The target is an HTH cro/C1-type domain-containing protein from Bacteroidota.

Target sequence: MKKEDLPQEPGALSRLTRELCYVKNEDGKYETALSKGWDIKKEALDSAWVEVNDRVEEARKAVANGEKSPVYYFMELNLMDLAVLSGYTGFFVFFIKRHLKPSVFSSLSDKKLEKYAKAFDITVDELKNFKG

Starting minibinder sequence: GPATYEDLEDIYETSKEVIKENPNPADAAELLVEMLREGARRAGLPEARVEELASQIEQAKHGELLEASIIFIEALEDQMNQ

Modelled complex:
């Protein structure tokens, strides 16, 4: 689930959880999660979202500091691990790990950059020019 | 996805980089075998053959690592053509 798919405000959260939380209770009657456990579910969702945002910000800093390539940032932004990204791009996990190094990334062909750009739903220019 | 000829080219070029980056032959061999095992899985190379080829790389002196890697790459290519 992408970051932008998570609700960010009580109203937006209500729309999402009404789809997930119109559930039959133990007595056989329908009720919303909002009326019983919404505060707990909201707190759990908010906590998970904070963790994602923290990882994305740390990845941005790592790119800005020259420690990681843009591939690392867009993996975190898109909630992809190496295996998932390998599936989208066709690259070996071994190669993706090497592409996380700025020096290796800077030498990638346009053809390889296009595979990453497609996986991340961005342009090659956005990928290539991302500096953190 | 299954192994492609582009993968073989990438394996060959990366083998040269790994060997150059790792003067200790055991360290280079470990990385080469890791990469080549991933290729073997995608090509469908039988495990018995993988172990033989990996052993050749693990026993290789630094100056022999590229040749041993090429032998493994050729086995991958042969498997892909079956």
């Amino acid at each position: 689930m992408k970051k932008e798919d998570l609700p960010q405000e009580p109203g937006a959260l209500s729309r999402l959880t009404r789809e997930l939380c119109y559930v039959k209770n133990e007595d056989g009657k329908y009720e919303t999660a909002l009326s019983k456990g919404w505060d707990i579910k909201k707190e759990a969702l908010d906590s998970a979202w904070v963790e994602v945002n923290d990882r994305v910000e740390e990845a941005r800093k790592a790119v800005a500091n020259g420690e990681k390539s843009p591939v690392y940032y867009f993996m975190e932004l898109n909630l992809m691990d190496l295996a998932v990204l390998s599936g989208y791009t066709g690259f070996f996990v071994f190669f993706i790990k090497r592409h996380l190094k700025p020096s290796v990334f800077s030498s990638l062909s346009d053809k390889k950059l296009e595979k990453y750009a497609k996986a991340f739903d961005i342009t090659v220019d956005e990928l290539k020019n991302f500096k953190g | 996805g299954p192994a492609t000829y582009e993968d073989l080219e990438d394996i060959y070029e990366t083998s040269k980089e790994v060997i150059k980056e790792n003067p200790n032959p055991a360290d280079a061999a470990e990385l080469l075998v890791e990469m080549l095992r991933e290729g073997a899985r995608r090509a469908g190379l039988p495990e018995a053959r993988v172990e033989e080829l990996a052993s050749q790389i693990e026993q290789a002196k630094h100056g022999e690592l590229l040749e041993a890697s090429i032998i493994f790459i050729e086995a991958l290519e042969d498997q892909m053509n079956q």

All structures and binding effects described here are computed predictions, and none has been measured.

The first design changes the binder's Glu17 to Lys and Arg42 to Leu. Glu17, in helix 1, forms a salt bridge with the target's Arg98. Arg42, in helix 2, hydrogen bonds to the target's Ser86 and the backbone of Gly90 and Phe91, and rests against Phe92. The result is a large predicted loss, with no reliable placement of the binder. Lysine may be repelled by Arg98, and leucine's side chain cannot hydrogen bond, but the effects cannot be separated. The starting design remains the baseline.

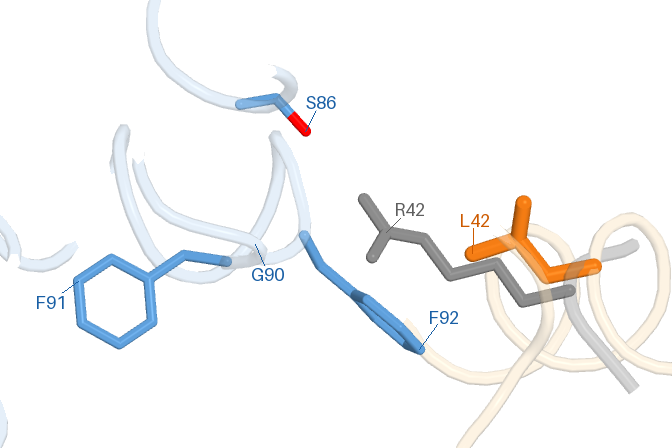
Arg42 to Leu near the target's Ser86, Gly90, Phe91 and Phe92, with the old side chain gray, the new one orange and target residues blue. In every panel, a dashed line is a polar contact in that particular model; the text goes by what most predictions agree on, which may be fewer bonds.

The next design changes Glu6 to Ala and Glu38 to Lys. In binder helix 1, Glu6 pairs with the target's Lys111 and Lys115. In helix 2, Glu38 touches the target's Phe92 and Val93 and hydrogen bonds to the backbone of Val93 and Phe94. Predicted binding is about the same, and the baseline stays. The binder docks differently, however, and neither new residue keeps a steady contact. The tie therefore says little about whether the original arrangement can spare these glutamates.

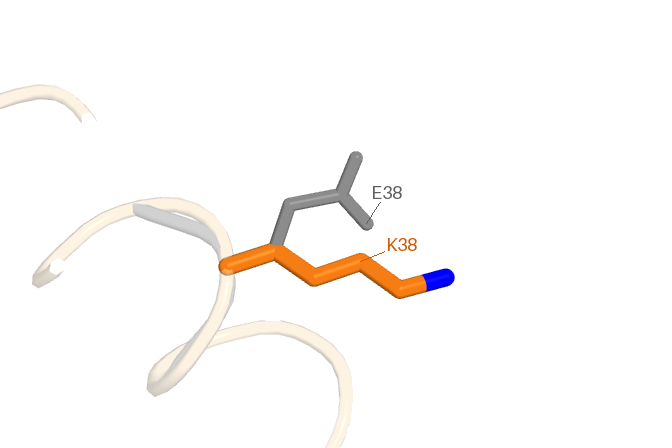
Glu38 to Lys, with the old binder laid onto the new pose and no target residue close enough to draw.

Glu6 to Lys is then paired with Glu21 to Ser. Both glutamates make salt bridges from binder helix 1, Glu6 to the target's Lys111 and Lys115, and Glu21 to its Arg98. This design is predicted to bind far worse. The binder shifts, and neither replacement holds on to the target. Removing acids while adding a positive charge probably suits this basic surface poorly.

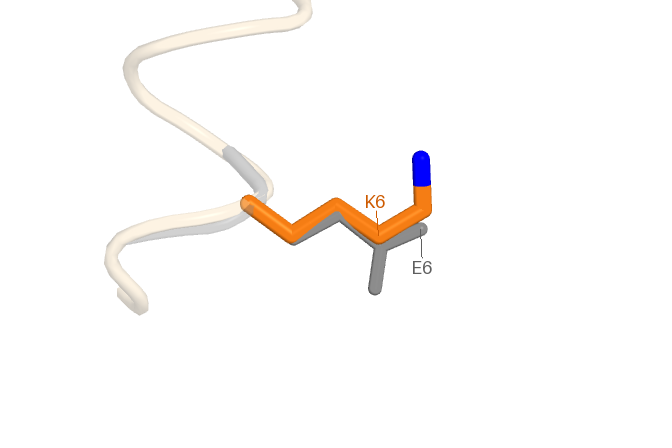
Glu6 to Lys, with the old binder laid onto the new pose and no target residue near enough to show.

Another design changes Asp7 to Glu and Glu21 to Asn. Asp7, in binder helix 1, lies against the target's Phe92, while Glu21 pairs with its Arg98. Together they are predicted to destabilize the complex greatly, leaving the binder's position uncertain. Neutral asparagine cannot form the salt bridge, and the longer acid may fit poorly beside Phe92. Both designs lacking Glu21 fare badly, though each carries a second change.

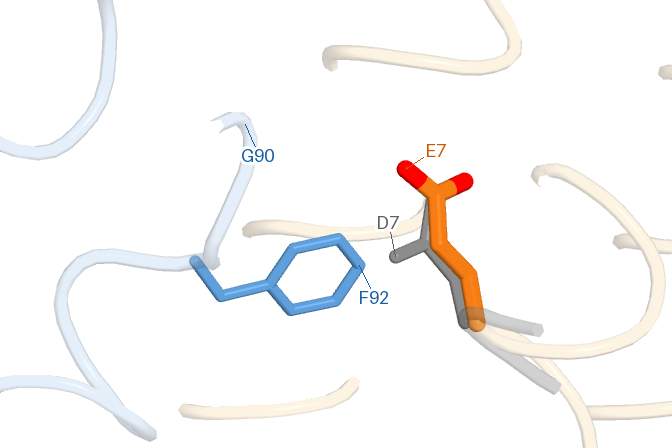
Asp7 to Glu beside the target's Gly90 and Phe92.

Next, Val18 to Ile comes with Lys61 to Ser. Val18, in binder helix 1, touches the target's Phe94, and Lys61 sits in a binder loop with no steady target contact. The pair gives a predicted gain and becomes the baseline. Ile18 still meets Phe94, and Ser61 makes no lasting contact. Isoleucine's extra carbon may fill the space beside the ring better, and losing a lysine may help against a basic partner, but neither change is tested alone.

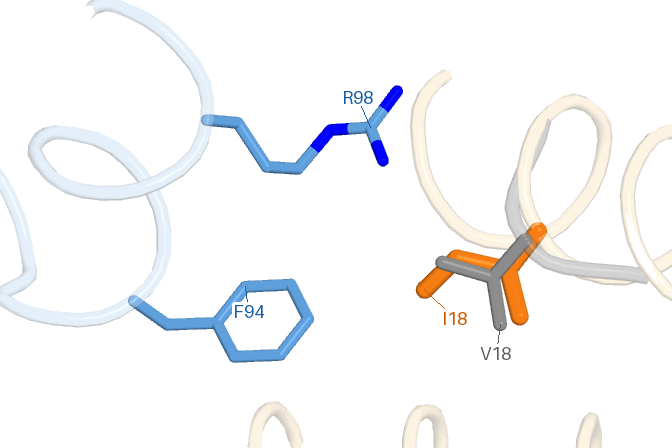
Val18 to Ile near the target's Phe94 and Arg98.

On this baseline, a design changes Glu6 to Arg and Arg42 to Ser. Glu6 lies against the target's Lys111 and pairs with both it and Lys115, while Arg42 engages the target's Ser86 and the loop from Gly90 to Phe92. A large predicted loss follows, and no dependable docking emerges. Arginine at position 6 brings like charges together, and serine is probably too short to cover Phe92.

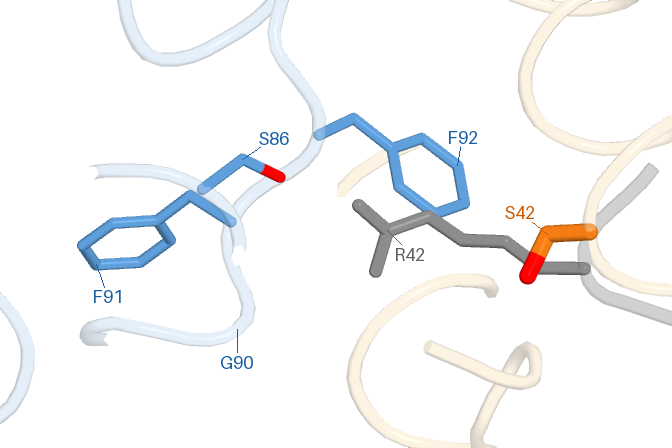
Arg42 to Ser by the target's Ser86, Gly90, Phe91 and Phe92.

The binder's Glu38 to Ala is tested alone. This glutamate touches the target's Phe92 and Val93 and hydrogen bonds to the backbone of Val93 and Phe94. The design is predicted to bind much worse and has no well-defined position on the target. Backbone NH groups at the start of a helix lack their usual partners, and a carboxylate can cap them. Alanine cannot, which probably removes an anchor for this arrangement. The earlier tie with Lys38 involved a different docking.

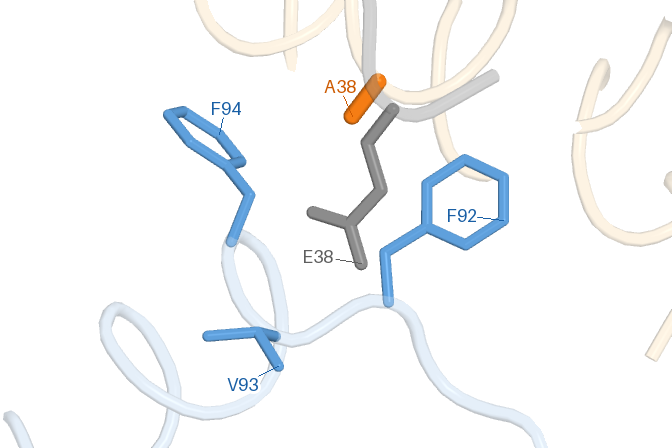
Glu38 to Ala next to the target's Phe92, Val93 and Phe94.

At the binder's N terminus, a design changes Gly1 to Asn. The glycine has no steady contact with the target. The change is predicted to stabilize the complex and joins Ile18 and Ser61 in the baseline. Asn1 hydrogen bonds to the backbone of the target's Ser86. A small polar residue here likely turns a loose chain end into an extra attachment point without disturbing the helices.

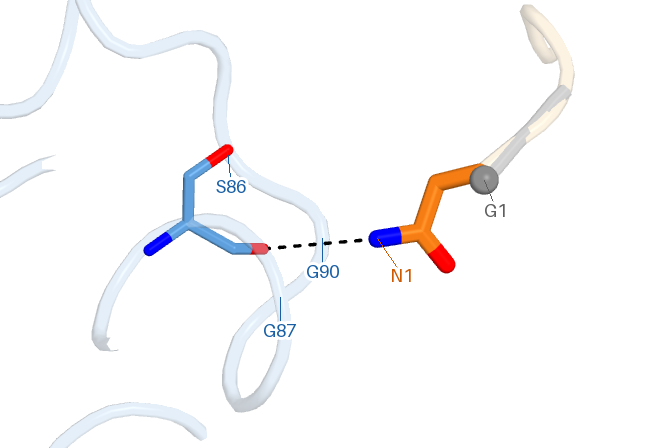
Gly1 to Asn near the target's Ser86, Gly87 and Gly90.

The following design changes Asn1 to Gln and Asp10 to Phe. Asn1 holds the backbone of the target's Ser86, and Asp10, in binder helix 1, touches the target's Phe95 and forms a salt bridge with its Lys112. The predicted loss is large, and the binder cannot be placed with confidence. Phenylalanine gives up the charge pair and may crowd Phe95, while glutamine's extra length may misplace the hydrogen bond. Either could be responsible.

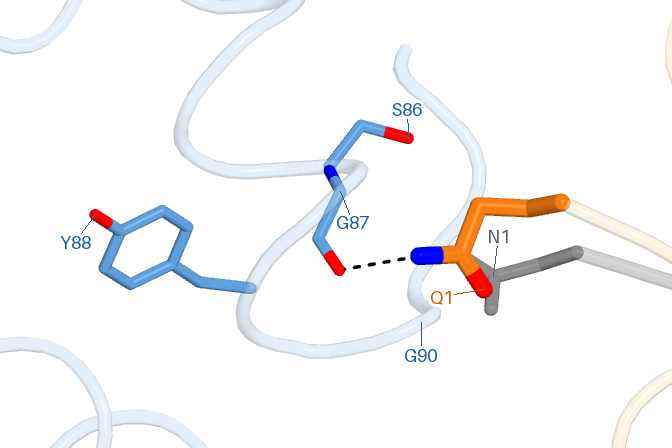
Asn1 to Gln near the target's Ser86, Gly87, Tyr88 and Gly90.

Glu6 to Leu, on its own, replaces the binder's partner for the target's Lys111 and Lys115. It is predicted to destabilize the complex severely. Leu6 meets the target's Phe92 instead, and elsewhere the binder's Ile11 gains contact with Phe95 while Asp7 loses Phe92. The new nonpolar contacts apparently do not repay the lost salt bridges, the clearest sign that this arrangement favors an acid at position 6.

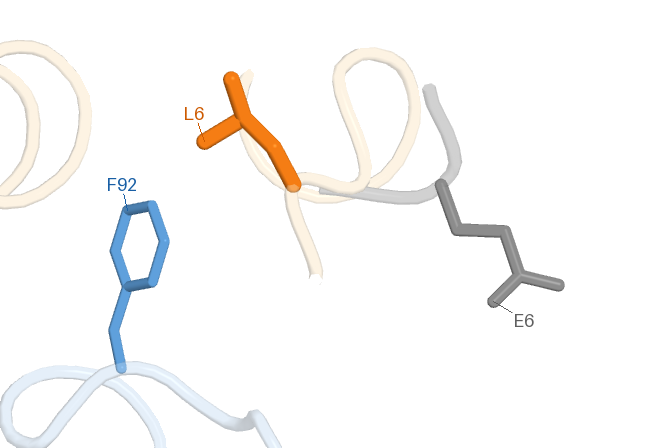
Glu6 to Leu with the target's Phe92, the old binder laid onto the new pose.

In binder helix 2, a design changes Leu31 to Phe and Glu38 to His. Leu31 rests against the target's Phe94, and Glu38 hydrogen bonds to the backbone of that residue and Val93. Binding is predicted to be far worse, with no trustworthy model of the complex. Histidine is probably a poor substitute for the capping carboxylate, in keeping with the alanine result. Phenylalanine may also be too bulky, but its share is unknown.

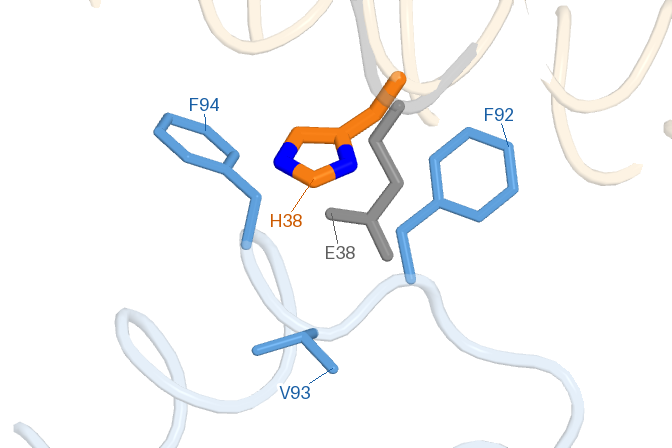
Glu38 to His beside the target's Phe92, Val93 and Phe94.

The binder's Glu34 to Leu is another single change in helix 2. Glu34 lies against the target's Phe94 and forms a salt bridge with its Lys97. This brings a large predicted loss, and the docking becomes uncertain. Leucine could supply nonpolar surface for the ring but offers nothing to the lysine, so the charge probably matters here.

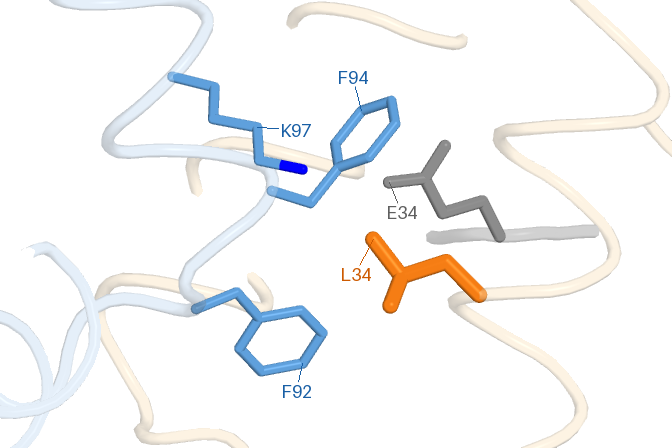
Glu34 to Leu, laid onto the earlier design's pose, with the target's Phe92, Phe94 and Lys97.

Back in binder helix 1, Glu17 to Tyr replaces a salt-bridge partner of the target's Arg98. The design is predicted to bind much worse. Tyr17 only grazes Arg98, the binder's Glu21 also loses its bridge to that arginine, and Leu31 comes away from the target's Phe94. New contacts form from Asn1 to the target's Gly87 backbone, from Glu6 to its Lys112 and from Ile11 to its Phe95. These seem not to offset the loosening around Arg98.

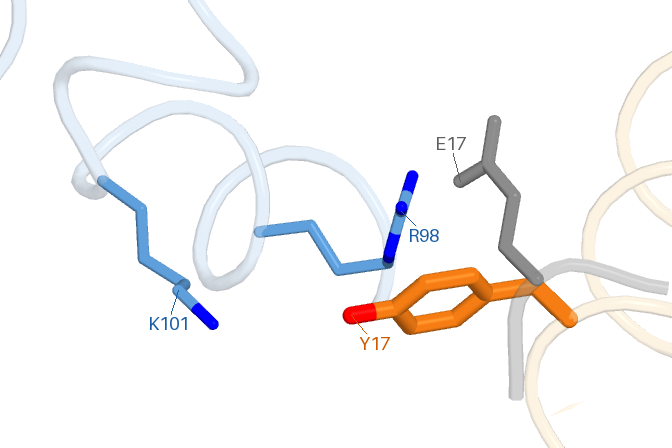
Glu17 to Tyr near the target's Arg98 and Lys101.

A design then changes Glu34 to Gln and Arg42 to Lys. Glu34 contacts the target's Phe94 and Lys97, and Arg42 hydrogen bonds to the target's Ser86 and loop backbone while lying against Phe92. These conservative changes are predicted to destabilize the complex greatly. Gln34 keeps Phe94 and Lys42 keeps Phe92, but the salt bridge and the hydrogen bonds are gone. Losing the charge at position 34 is a plausible cause, given the leucine result, though Lys42 may contribute.

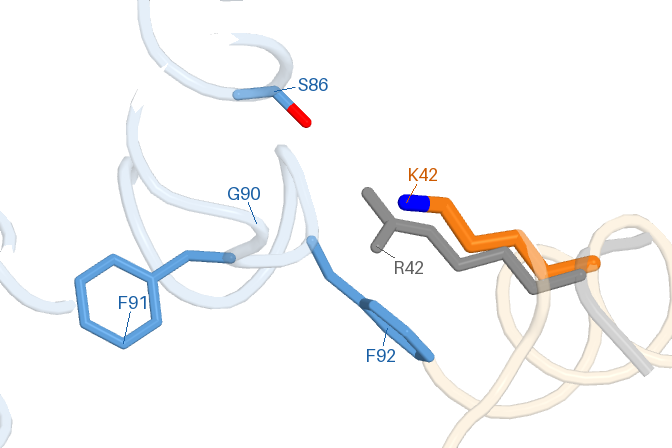
Arg42 to Lys by the target's Ser86, Gly90, Phe91 and Phe92.

Arg42 to Tyr, alone, replaces the binder residue that touches the target's Phe92 and hydrogen bonds to Ser86, Gly90 and Phe91. Predicted binding is essentially unchanged, and the baseline keeps its arginine. Tyr42 retains the Phe92 contact without those hydrogen bonds, so they are not indispensable. A broad, flat ring against Phe92 may compensate. Leucine, serine and lysine lack such a face, but each was tried only alongside the loss of a glutamate.

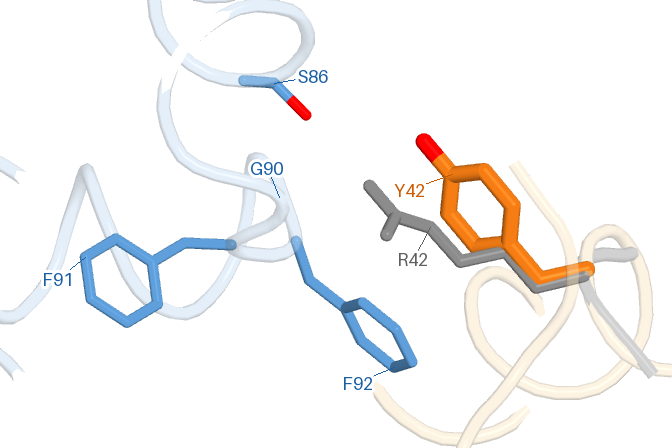
Arg42 to Tyr by the target's Ser86, Gly90, Phe91 and Phe92.

In binder helix 1, Asp10 to Ile is combined with Ile11 to Asn. Asp10 contacts the target's Phe95 and Lys112, and Ile11 sits against its Phe92. The outcome is a large predicted loss, with no settled position for the binder. The swap removes an acid beside a lysine and puts a polar amide beside an aromatic ring, and either mismatch could explain it.

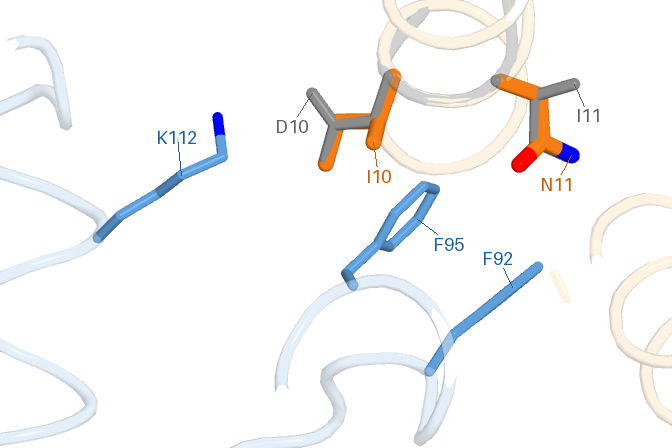
Asp10 to Ile and Ile11 to Asn, laid onto the earlier design's pose, with the target's Phe92, Phe95 and Lys112.

The best design overall carries Gly1 to Asn, Val18 to Ile and Lys61 to Ser. It is predicted to bind far better than the starting design, with a confidently modelled interface.

Final sequence: NPATYEDLEDIYETSKEIIKENPNPADAAELLVEMLREGARRAGLPEARVEELASQIEQASHGELLEASIIFIEALEDQMNQ

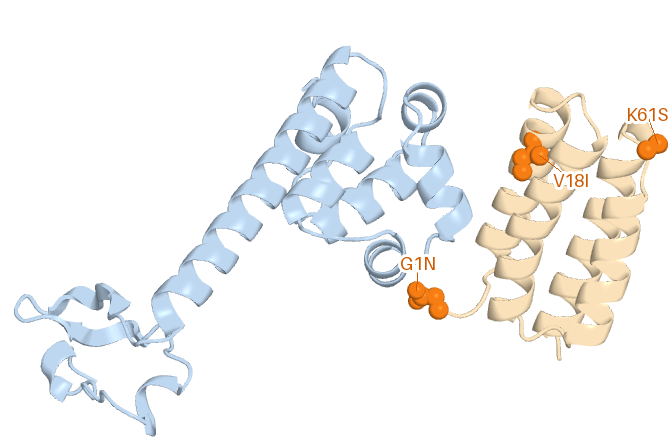
The whole final complex, with the target pale blue, the binder pale orange and side chains that differ from the start as orange spheres.

For this target, the predictions favor nonpolar cover for an aromatic patch, surrounded by acids. The binder's Ile11, Thr14, Ile18, Leu31 and Met35 cover the target's Phe92, Phe94 and Phe95, helped by Asp7. Among the acids, Glu6 pairs with the target's Lys111 and Lys115, Glu17 with Arg98, and Glu34 with Lys97, and each is costly to replace on its own. Asp10, facing the target's Lys112, and Glu21, facing its Arg98, also look worth keeping, though the evidence comes only from paired changes.

The predictions also favor glutamate at binder position 38 to cap the target's helix backbone, asparagine at position 1 to reach its Ser86, and arginine or tyrosine at position 42 against its Phe92. They weigh against trading the acids for nonpolar or aromatic side chains, and probably against positive charges facing the target's lysines and arginine. The modelled gains come from modest changes that leave every salt bridge in place.